User: An arginine on one of the target's helices sits across from an aspartate of my nanobody. The target is a DUF4440 domain-containing protein from Alphaproteobacteria.

Target sequence: MRSTGARDHEELKRLNARINDAENRGDRVFLAAVLAPKFAFQRADPERTVDDAGTFLQKVAPGGERTIRVLKPIQLFNDRALVQCIVTQGGRDYHNLRLFVRRDEEWKLLAWANEPH

Starting nanobody: QVQLVESGGGVVQTGDSLMLSCTVSGHIFSDSATGWFRQTPRKQREFVAAIDGSGSSTIYGNSVKGRFTVSRDNAKNMVYLRMNSLKPEDTAVYFCAVDKMPGGFARSSALYDYWGQGTQVTVSS

Here is the predicted structure of the unmutated complex.
């Protein structure tokens, strides 16, 4: 029998890949559904701009060329998970840190920050 | 084209049992996990249960663990949800859904690709 932690790890890996794909397609409906309330995203720009859910979703557009590699291990803390991933876009790598929370048995993205790698 | 049809819903009394069925048609059923979700008008959709493609692994939401059992019969392309000890708070529209990834198995509704139309379950006090 597979442990609960192994199941969560695989689910989070797949969820992060689907978030990447949704960003490339401009799928705002999918992205809105996976964000937790009070979602915040600190961008990699010099000003460290922080987008809330509405602003993040407005910036989503189709035609992206992002690829993603989820790094191991995913750190699990009961109903919280910390995921690191490398997203490559335009020939540049960005290190992403994503905090997920479990709400109603589902993982939702609460906080996100990225930096040039 | 994958189609899912739920059946078996109805009106029952507190303490009763009910079995829902999900008929899955299409070319990806035997390797794909099936999940059950429920929705009321006042609450967000809630995960109920999931079963992997082989039927060897199951997951249950905390509110139904110990009362509900998910099972499957791959020869008949059917997935079942047996609901025992029903309570008024189990009243909802129940949906089955399929995760198209072979070997997939998830609680998150965001990972399910195909959805049925839903069947109403009403539990009277």
């Amino acid at each position: 029998m597979r442990s609960t932690g192994a199941r969560d790890h695989e689910e989070l890996k797949r969820l992060n890949a689907r978030i990447n794909d949704a960003e490339n397609r401009g799928d705002r409906v999918f992205l809105a559904a996976v964000l937790a309330p009070k979602f915040a995203f600190q961008r990699a720009d010099p000003e460290r701009t922080v987008d809330d859910a509405g602003t993040f979703l407005q910036k989503v557009a189709p035609g992206g060329e992002r690829t993603i590699r989820v790094l191991k291990p995913i750190q699990l803390f009961n109903d919280r998970a910390l995921v690191q991933c490398i997203v490559t876009q335009g020939g540049r790598d960005y290190h992403n840190l994503r905090l997920f929370v479990r709400r109603d048995e589902e993982w939702k993205l609460l906080a996100w920050a990225n930096e040039p790698h | 084209q994958v189609q899912l049809v739920e059946s078996g819903g109805g009106v029952v009394q507190t303490g009763d049992s009910l079995m829902l069925s999900c008929t899955v048609s299409g070319h990806i059923f035997s390797d794909s996990a099936t999940g059950w979700f429920r929705q009321t008008p006042r609450k967000q959709r809630e995960f109920v249960a999931a079963i992997d493609g082989s039927g060897s692994s199951t997951i249950y939401g905390n509110s139904v663990k110990g009362r509900f059992t998910v099972s499957r019969d791959n020869a008949k392309n059917m997935v079942y949800l047996r609901m025992n000890s029903l309570k008024p708070e189990d009243t909802a529209v129940y949906f089955c859904a399929v995760d198209k990834m072979p070997g997939g198995f998830a609680r998150s509704s965001a990972l399910y690709d195909y959805w049925g139309q839903g069947t109403q379950v009403t539990v009277s006090s």

With each chain numbered sequentially, how do they meet?

Model: That arginine is the target's R18, which forms a salt bridge with the nanobody's D113. The CDR3 loop makes most of the contacts, reaching the target's helical E11, R14 and F30 and its strand residue E106. All structures and effects here come from computed predictions, not measurements.

User: Taking that nanobody as the baseline, what does G104->V + D113->L do in CDR3?

Model: Predicted binding is greatly reduced, and the mutant cannot be placed reliably. G104 only grazes the target's R14 in the baseline, whereas D113 pairs with R18. Losing that charge pair is a plausible cause, though valine could also restrict the loop.

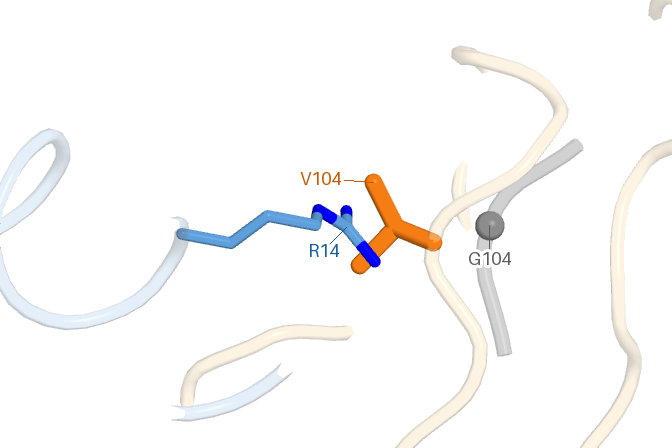
G104->V overlaid on the baseline pose near target R14, with the old side chain gray, the new one orange and target residues blue. Here and below, any dashes link polar atoms that lie close in one sampled model; some don't hold up in repeat predictions, and the text doesn't count them.

User: What about A110->L, also in CDR3?

Model: This is a better predicted binder and becomes the baseline. Alanine touches the target's F30 and makes a backbone hydrogen bond to R18. Leucine keeps both and also reaches L15, A33 and V34, so it probably fills a hydrophobic patch that alanine leaves partly empty. Nearby, the binder's S108 gains a hydrogen bond to target E106, while framework F47 loses touch with target E105.

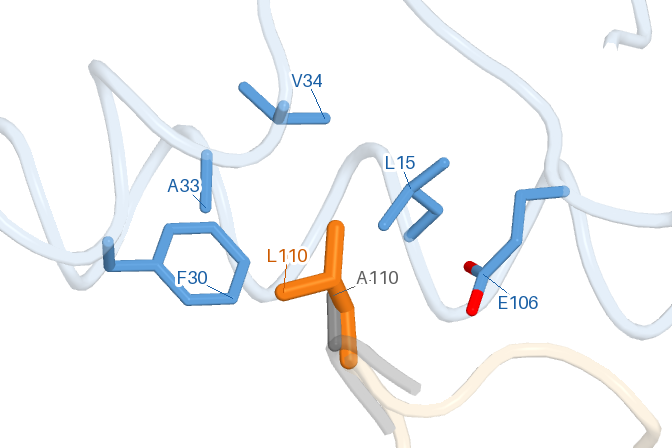
A110->L with target L15, F30, A33, V34 and E106.

User: How does F105->L + S109->R fare in the same loop?

Model: Computed binding goes up, and both mutations join the baseline. Serine's hydrogen bonds to the target's E106 give way to an arginine salt bridge, despite the like charge of target K108 nearby. The binder's residue 105 is peripheral before and after. The new charge pair is an attractive explanation, but neither mutation is tested alone.

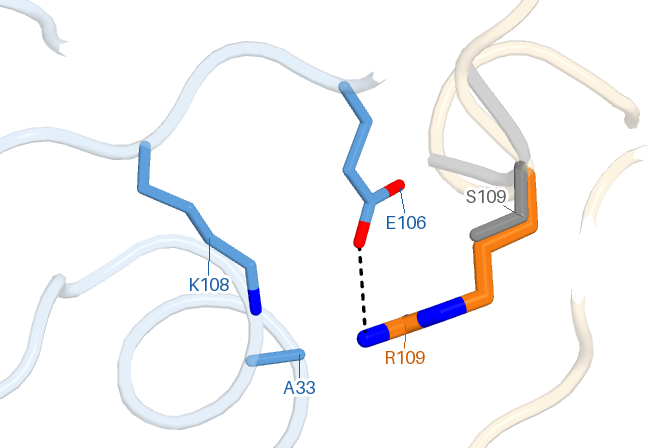
S109->R with target A33, E106 and K108.

User: And S108->P + Y112->H, further CDR3 mutations?

Model: That is a much poorer predicted binder, with no dependable pose. The binder's S108 hydrogen bonds to target E11 through its backbone and also bonds to E106, while Y112 merely brushes R18. Proline has neither a backbone NH nor a hydroxyl, so it may dismantle those bonds. The histidine's share is unknown.

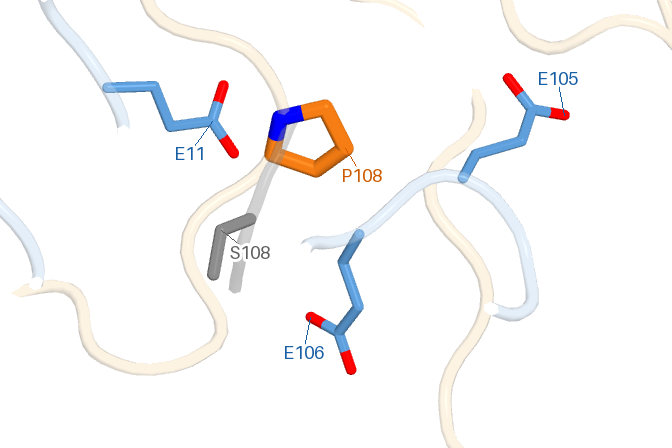
S108->P overlaid on the baseline pose, with target E11, E105 and E106.

User: What happens with M101->Q + R109->K in CDR3?

Model: Predicted binding is essentially unchanged, so the baseline stays. Glutamine rests against the target's R14 as methionine does, and lysine keeps the salt bridge to E106. A hydrogen bond from framework Q44 to target K108 disappears at no evident net cost. Either positive side chain appears to serve at 109.

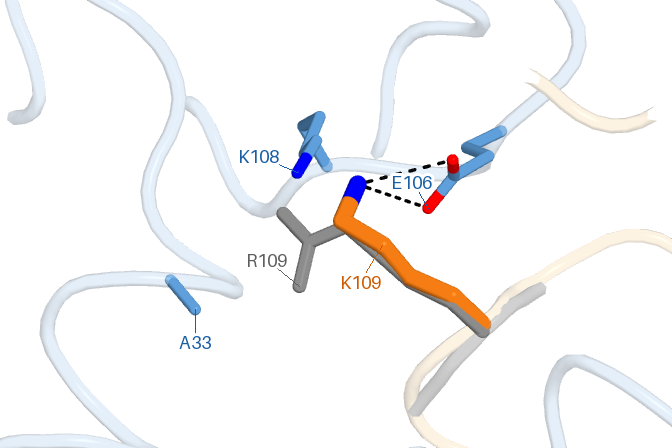
R109->K with target A33, E106 and K108.

User: Suppose the neighboring leucines change, as L110->N + L111->M?

Model: Computed binding drops steeply, and the mutant's position is uncertain. In the baseline, L110 covers the hydrophobic patch, and L111 nestles among target E11, R14, L15 and R18. Polar asparagine probably suits the patch badly, and flexible methionine may fit less snugly, but their effects cannot be separated.

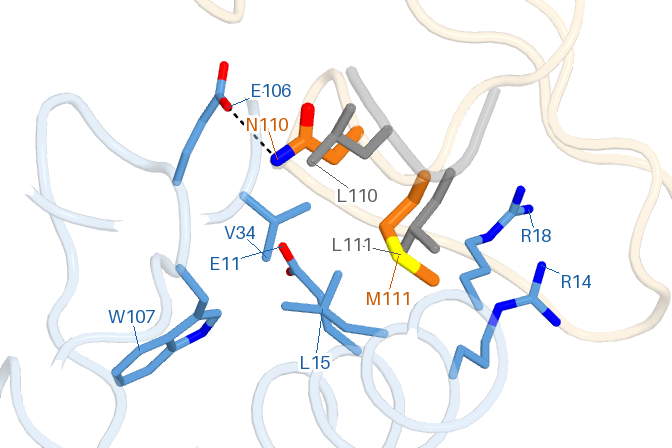
L110->N + L111->M with target E11, R14, L15, R18, V34, E106 and W107.

User: What does Y112->F + D113->G do at the end of CDR3?

Model: It makes a far poorer predicted binder. Neither new residue keeps a stable contact with the target, so the salt bridge to R18 is gone. The binder's L110 also loses target L15, L111 no longer rests against R18, and Q44 loses its bond to K108. D113 may help hold the neighboring leucines in place, although the missing tyrosine hydroxyl could matter too.

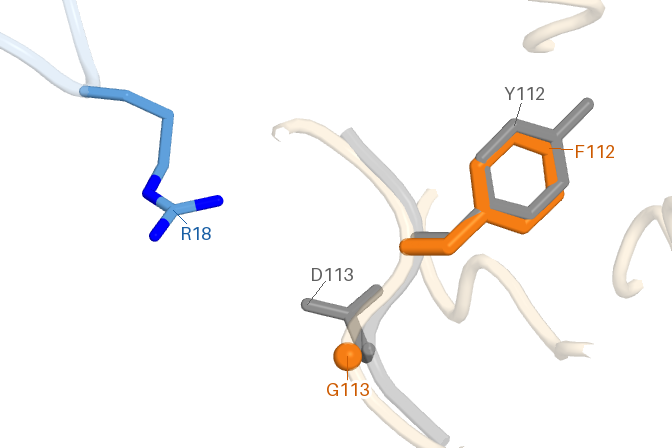
Y112->F + D113->G with target R18.

User: How about S57->T in CDR2 + G103->R in CDR3?

Model: Computed binding stays about level, and neither mutation is kept. S57 has only a glancing contact with the target's M1, and threonine has no lasting one. G103 skims R2 and E10, whereas arginine lies against R14. Any benefit from that contact may be offset by bringing positive charges together.

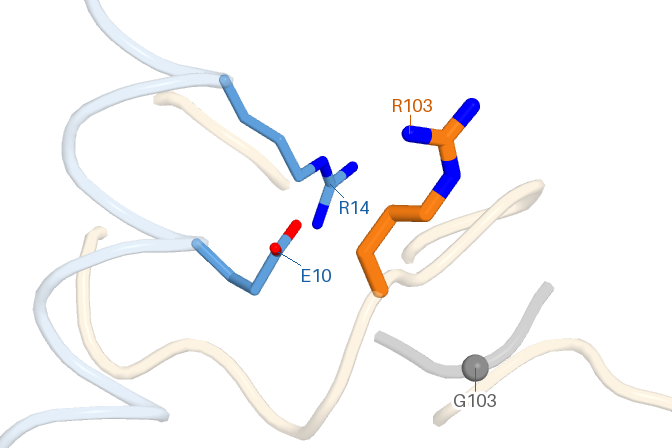
G103->R with target E10 and R14.

User: And I59->Y in CDR2 + L111->S?

Model: Predicted binding is sharply reduced, with no trustworthy arrangement of the complex. Serine is too short to reproduce leucine's contacts with the target's L15 and the carbon stretches of E11, R14 and R18. That could explain the drop, but tyrosine may also crowd target R7, against which I59 rests.

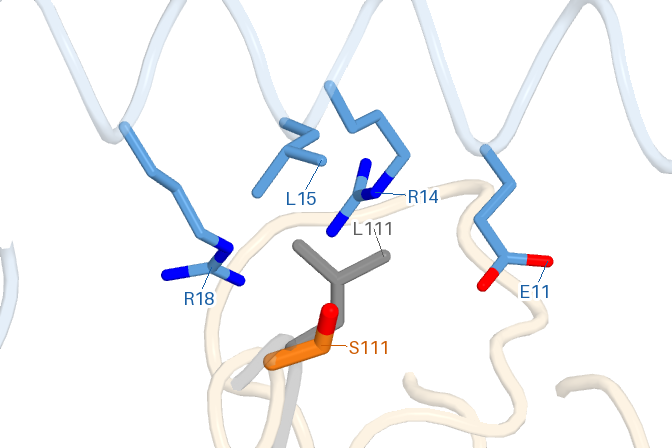
L111->S with target E11, R14, L15 and R18.

User: What follows from D99->V + D113->R, both in CDR3?

Model: Computed binding goes far down, and the model finds no convincing pose. The baseline's D99 and D113 form salt bridges with target R14 and R18, respectively. This mutant removes both acids and puts a positive charge where R18 had its partner, which probably spoils the electrostatic match.

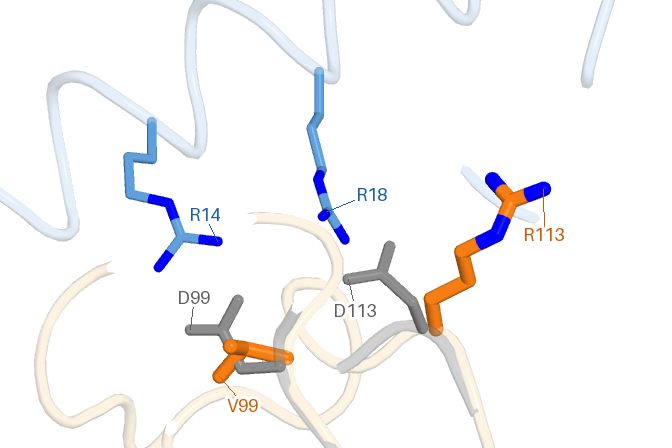
D99->V + D113->R overlaid on the baseline pose, with target R14 and R18.

User: What about L110->I alone?

Model: The mutant is a much poorer predicted binder and has no reliable placement. Isoleucine matches leucine in size and hydrophobicity, but branches next to the backbone. That shape may hinder the fit against target L15, F30, A33 and V34, or the backbone bond to R18. Hydrophobicity alone seems insufficient here.

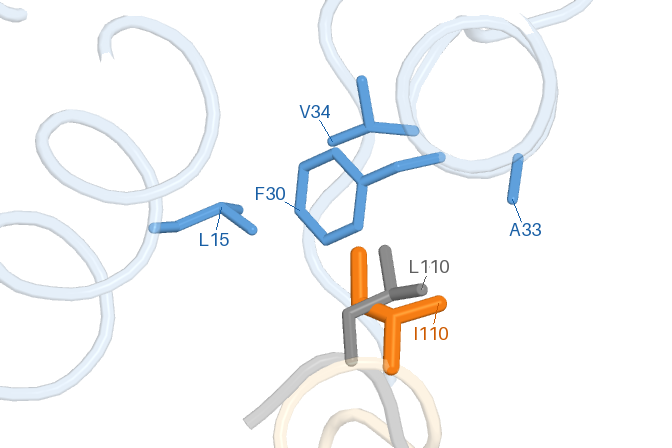
L110->I with target L15, F30, A33 and V34.

User: How does D99->E + M101->E turn out?

Model: Predicted binding is improved, and this pair enters the baseline. E99 preserves the salt bridge to the target's R14, while E101 has less contact with R14 than methionine does. The binder's G103 and G104 both gain backbone hydrogen bonds to that arginine. A longer acid and extra negative charge may settle the loop around R14, though neither mutation can take the credit alone.

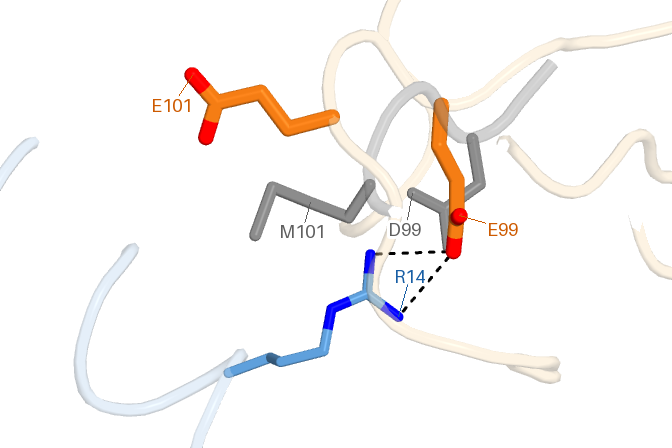
D99->E + M101->E with target R14.

User: What does S108->T + L110->I do to that baseline?

Model: Computed binding falls a long way. Threonine keeps the backbone bond to target E11 and trades the hydrogen bond to E106 for bonds to E11 and the backbone of target W107. Isoleucine still touches the whole hydrophobic patch but lacks the backbone bond to R18, and L111 no longer rests against R18. Given isoleucine's earlier result, it is the likelier cause, perhaps by loosening the hold on that arginine.

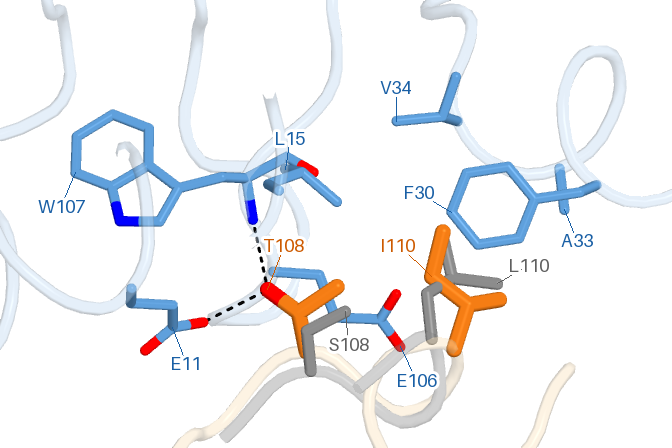
S108->T + L110->I with target E11, L15, F30, A33, V34, E106 and W107.

User: And L111->F by itself?

Model: Predicted binding is heavily reduced, leaving the pose unresolved. Leucine fits among target E11, R14, L15 and R18, with its backbone bonded to R18. A rigid aromatic ring may be too bulky there. Together with the methionine and serine mutants, this suggests a space that needs a closely matched shape.

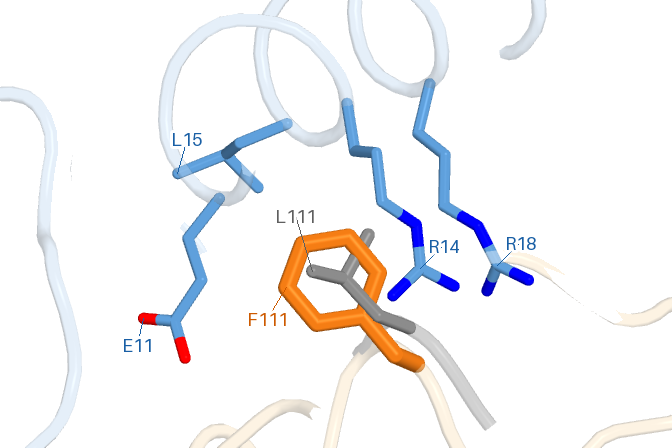
L111->F with target E11, R14, L15 and R18.

User: What is the effect of G103->D + R109->Y?

Model: This is a far poorer predicted binder that cannot be positioned with confidence. Tyrosine cannot make R109's salt bridge to target E106, and aspartate may disturb G103's backbone bond to R14. Either could contribute. Lost charge is probably not the whole story, since the earlier designs dock with serine at 109.

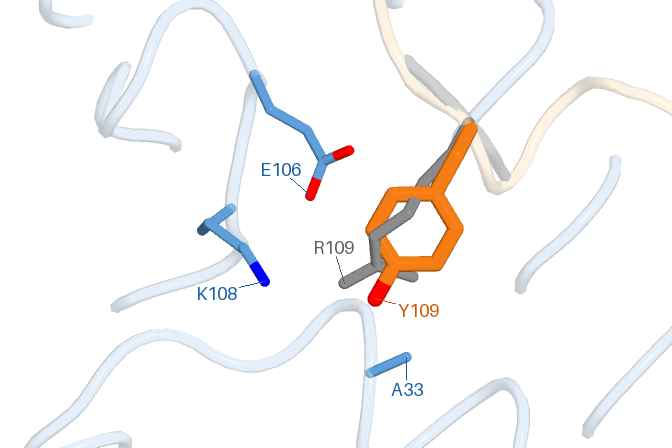
R109->Y overlaid on the baseline pose, with target A33, E106 and K108.

User: What about G103->S alone?

Model: Computed binding goes down, though less severely, and the baseline stands. Serine touches the target's R14 but loses glycine's backbone hydrogen bond to it. Glycine may permit the loop shape that this bond requires. That could also explain why arginine is tolerated at 103 in the earlier baseline, which has no such bond to lose.

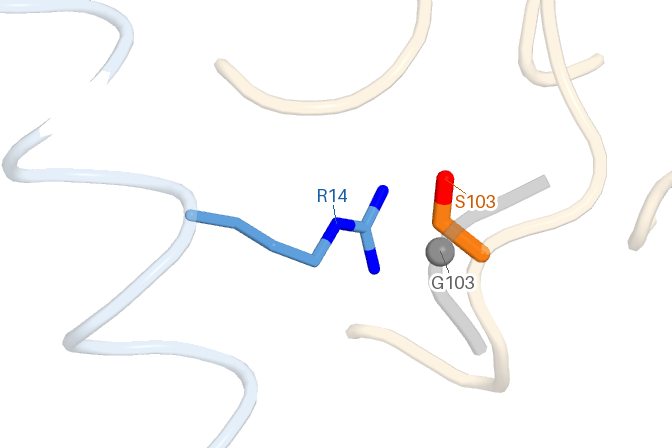
G103->S with target R14.

User: Which design comes out best overall?

Model: The one carrying D99->E + M101->E + F105->L + S109->R + A110->L. It is a far better predicted binder than the starting nanobody, with a confidently modelled interface.

Final sequence: QVQLVESGGGVVQTGDSLMLSCTVSGHIFSDSATGWFRQTPRKQREFVAAIDGSGSSTIYGNSVKGRFTVSRDNAKNMVYLRMNSLKPEDTAVYFCAVEKEPGGLARSRLLYDYWGQGTQVTVSS

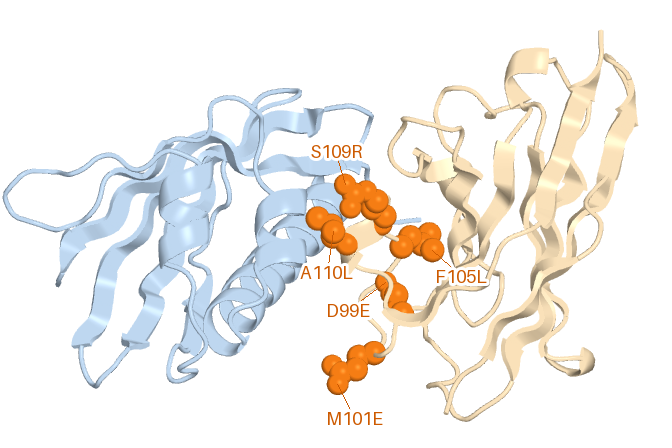
The whole final complex, with the target pale blue, the binder pale orange and the side chains that differ from the start as orange spheres.

User: So what does this target want from a binder?

Model: The predictions favor a CDR3 that combines closely fitted hydrophobic residues with acids facing the target's arginines. The binder's L110 covers target L15, F30, A33 and V34, and L111 sits between E11, R14, L15 and R18, with both backbones bonded to R18. D113 pairs with R18. Around R14, the favored arrangement is glutamates at binder positions 99 and 101, with glycines at 103 and 104 supplying backbone bonds. Serine at 108 bridges target E11 and E106, and arginine or lysine at 109 pairs with E106.

The predictions argue most directly against isoleucine at 110, phenylalanine at 111 and serine at 103 once its backbone engages R14. Paired mutations also warn, less certainly, against removing the acid at 113, making either leucine polar, or introducing proline at 108 or tyrosine at 109.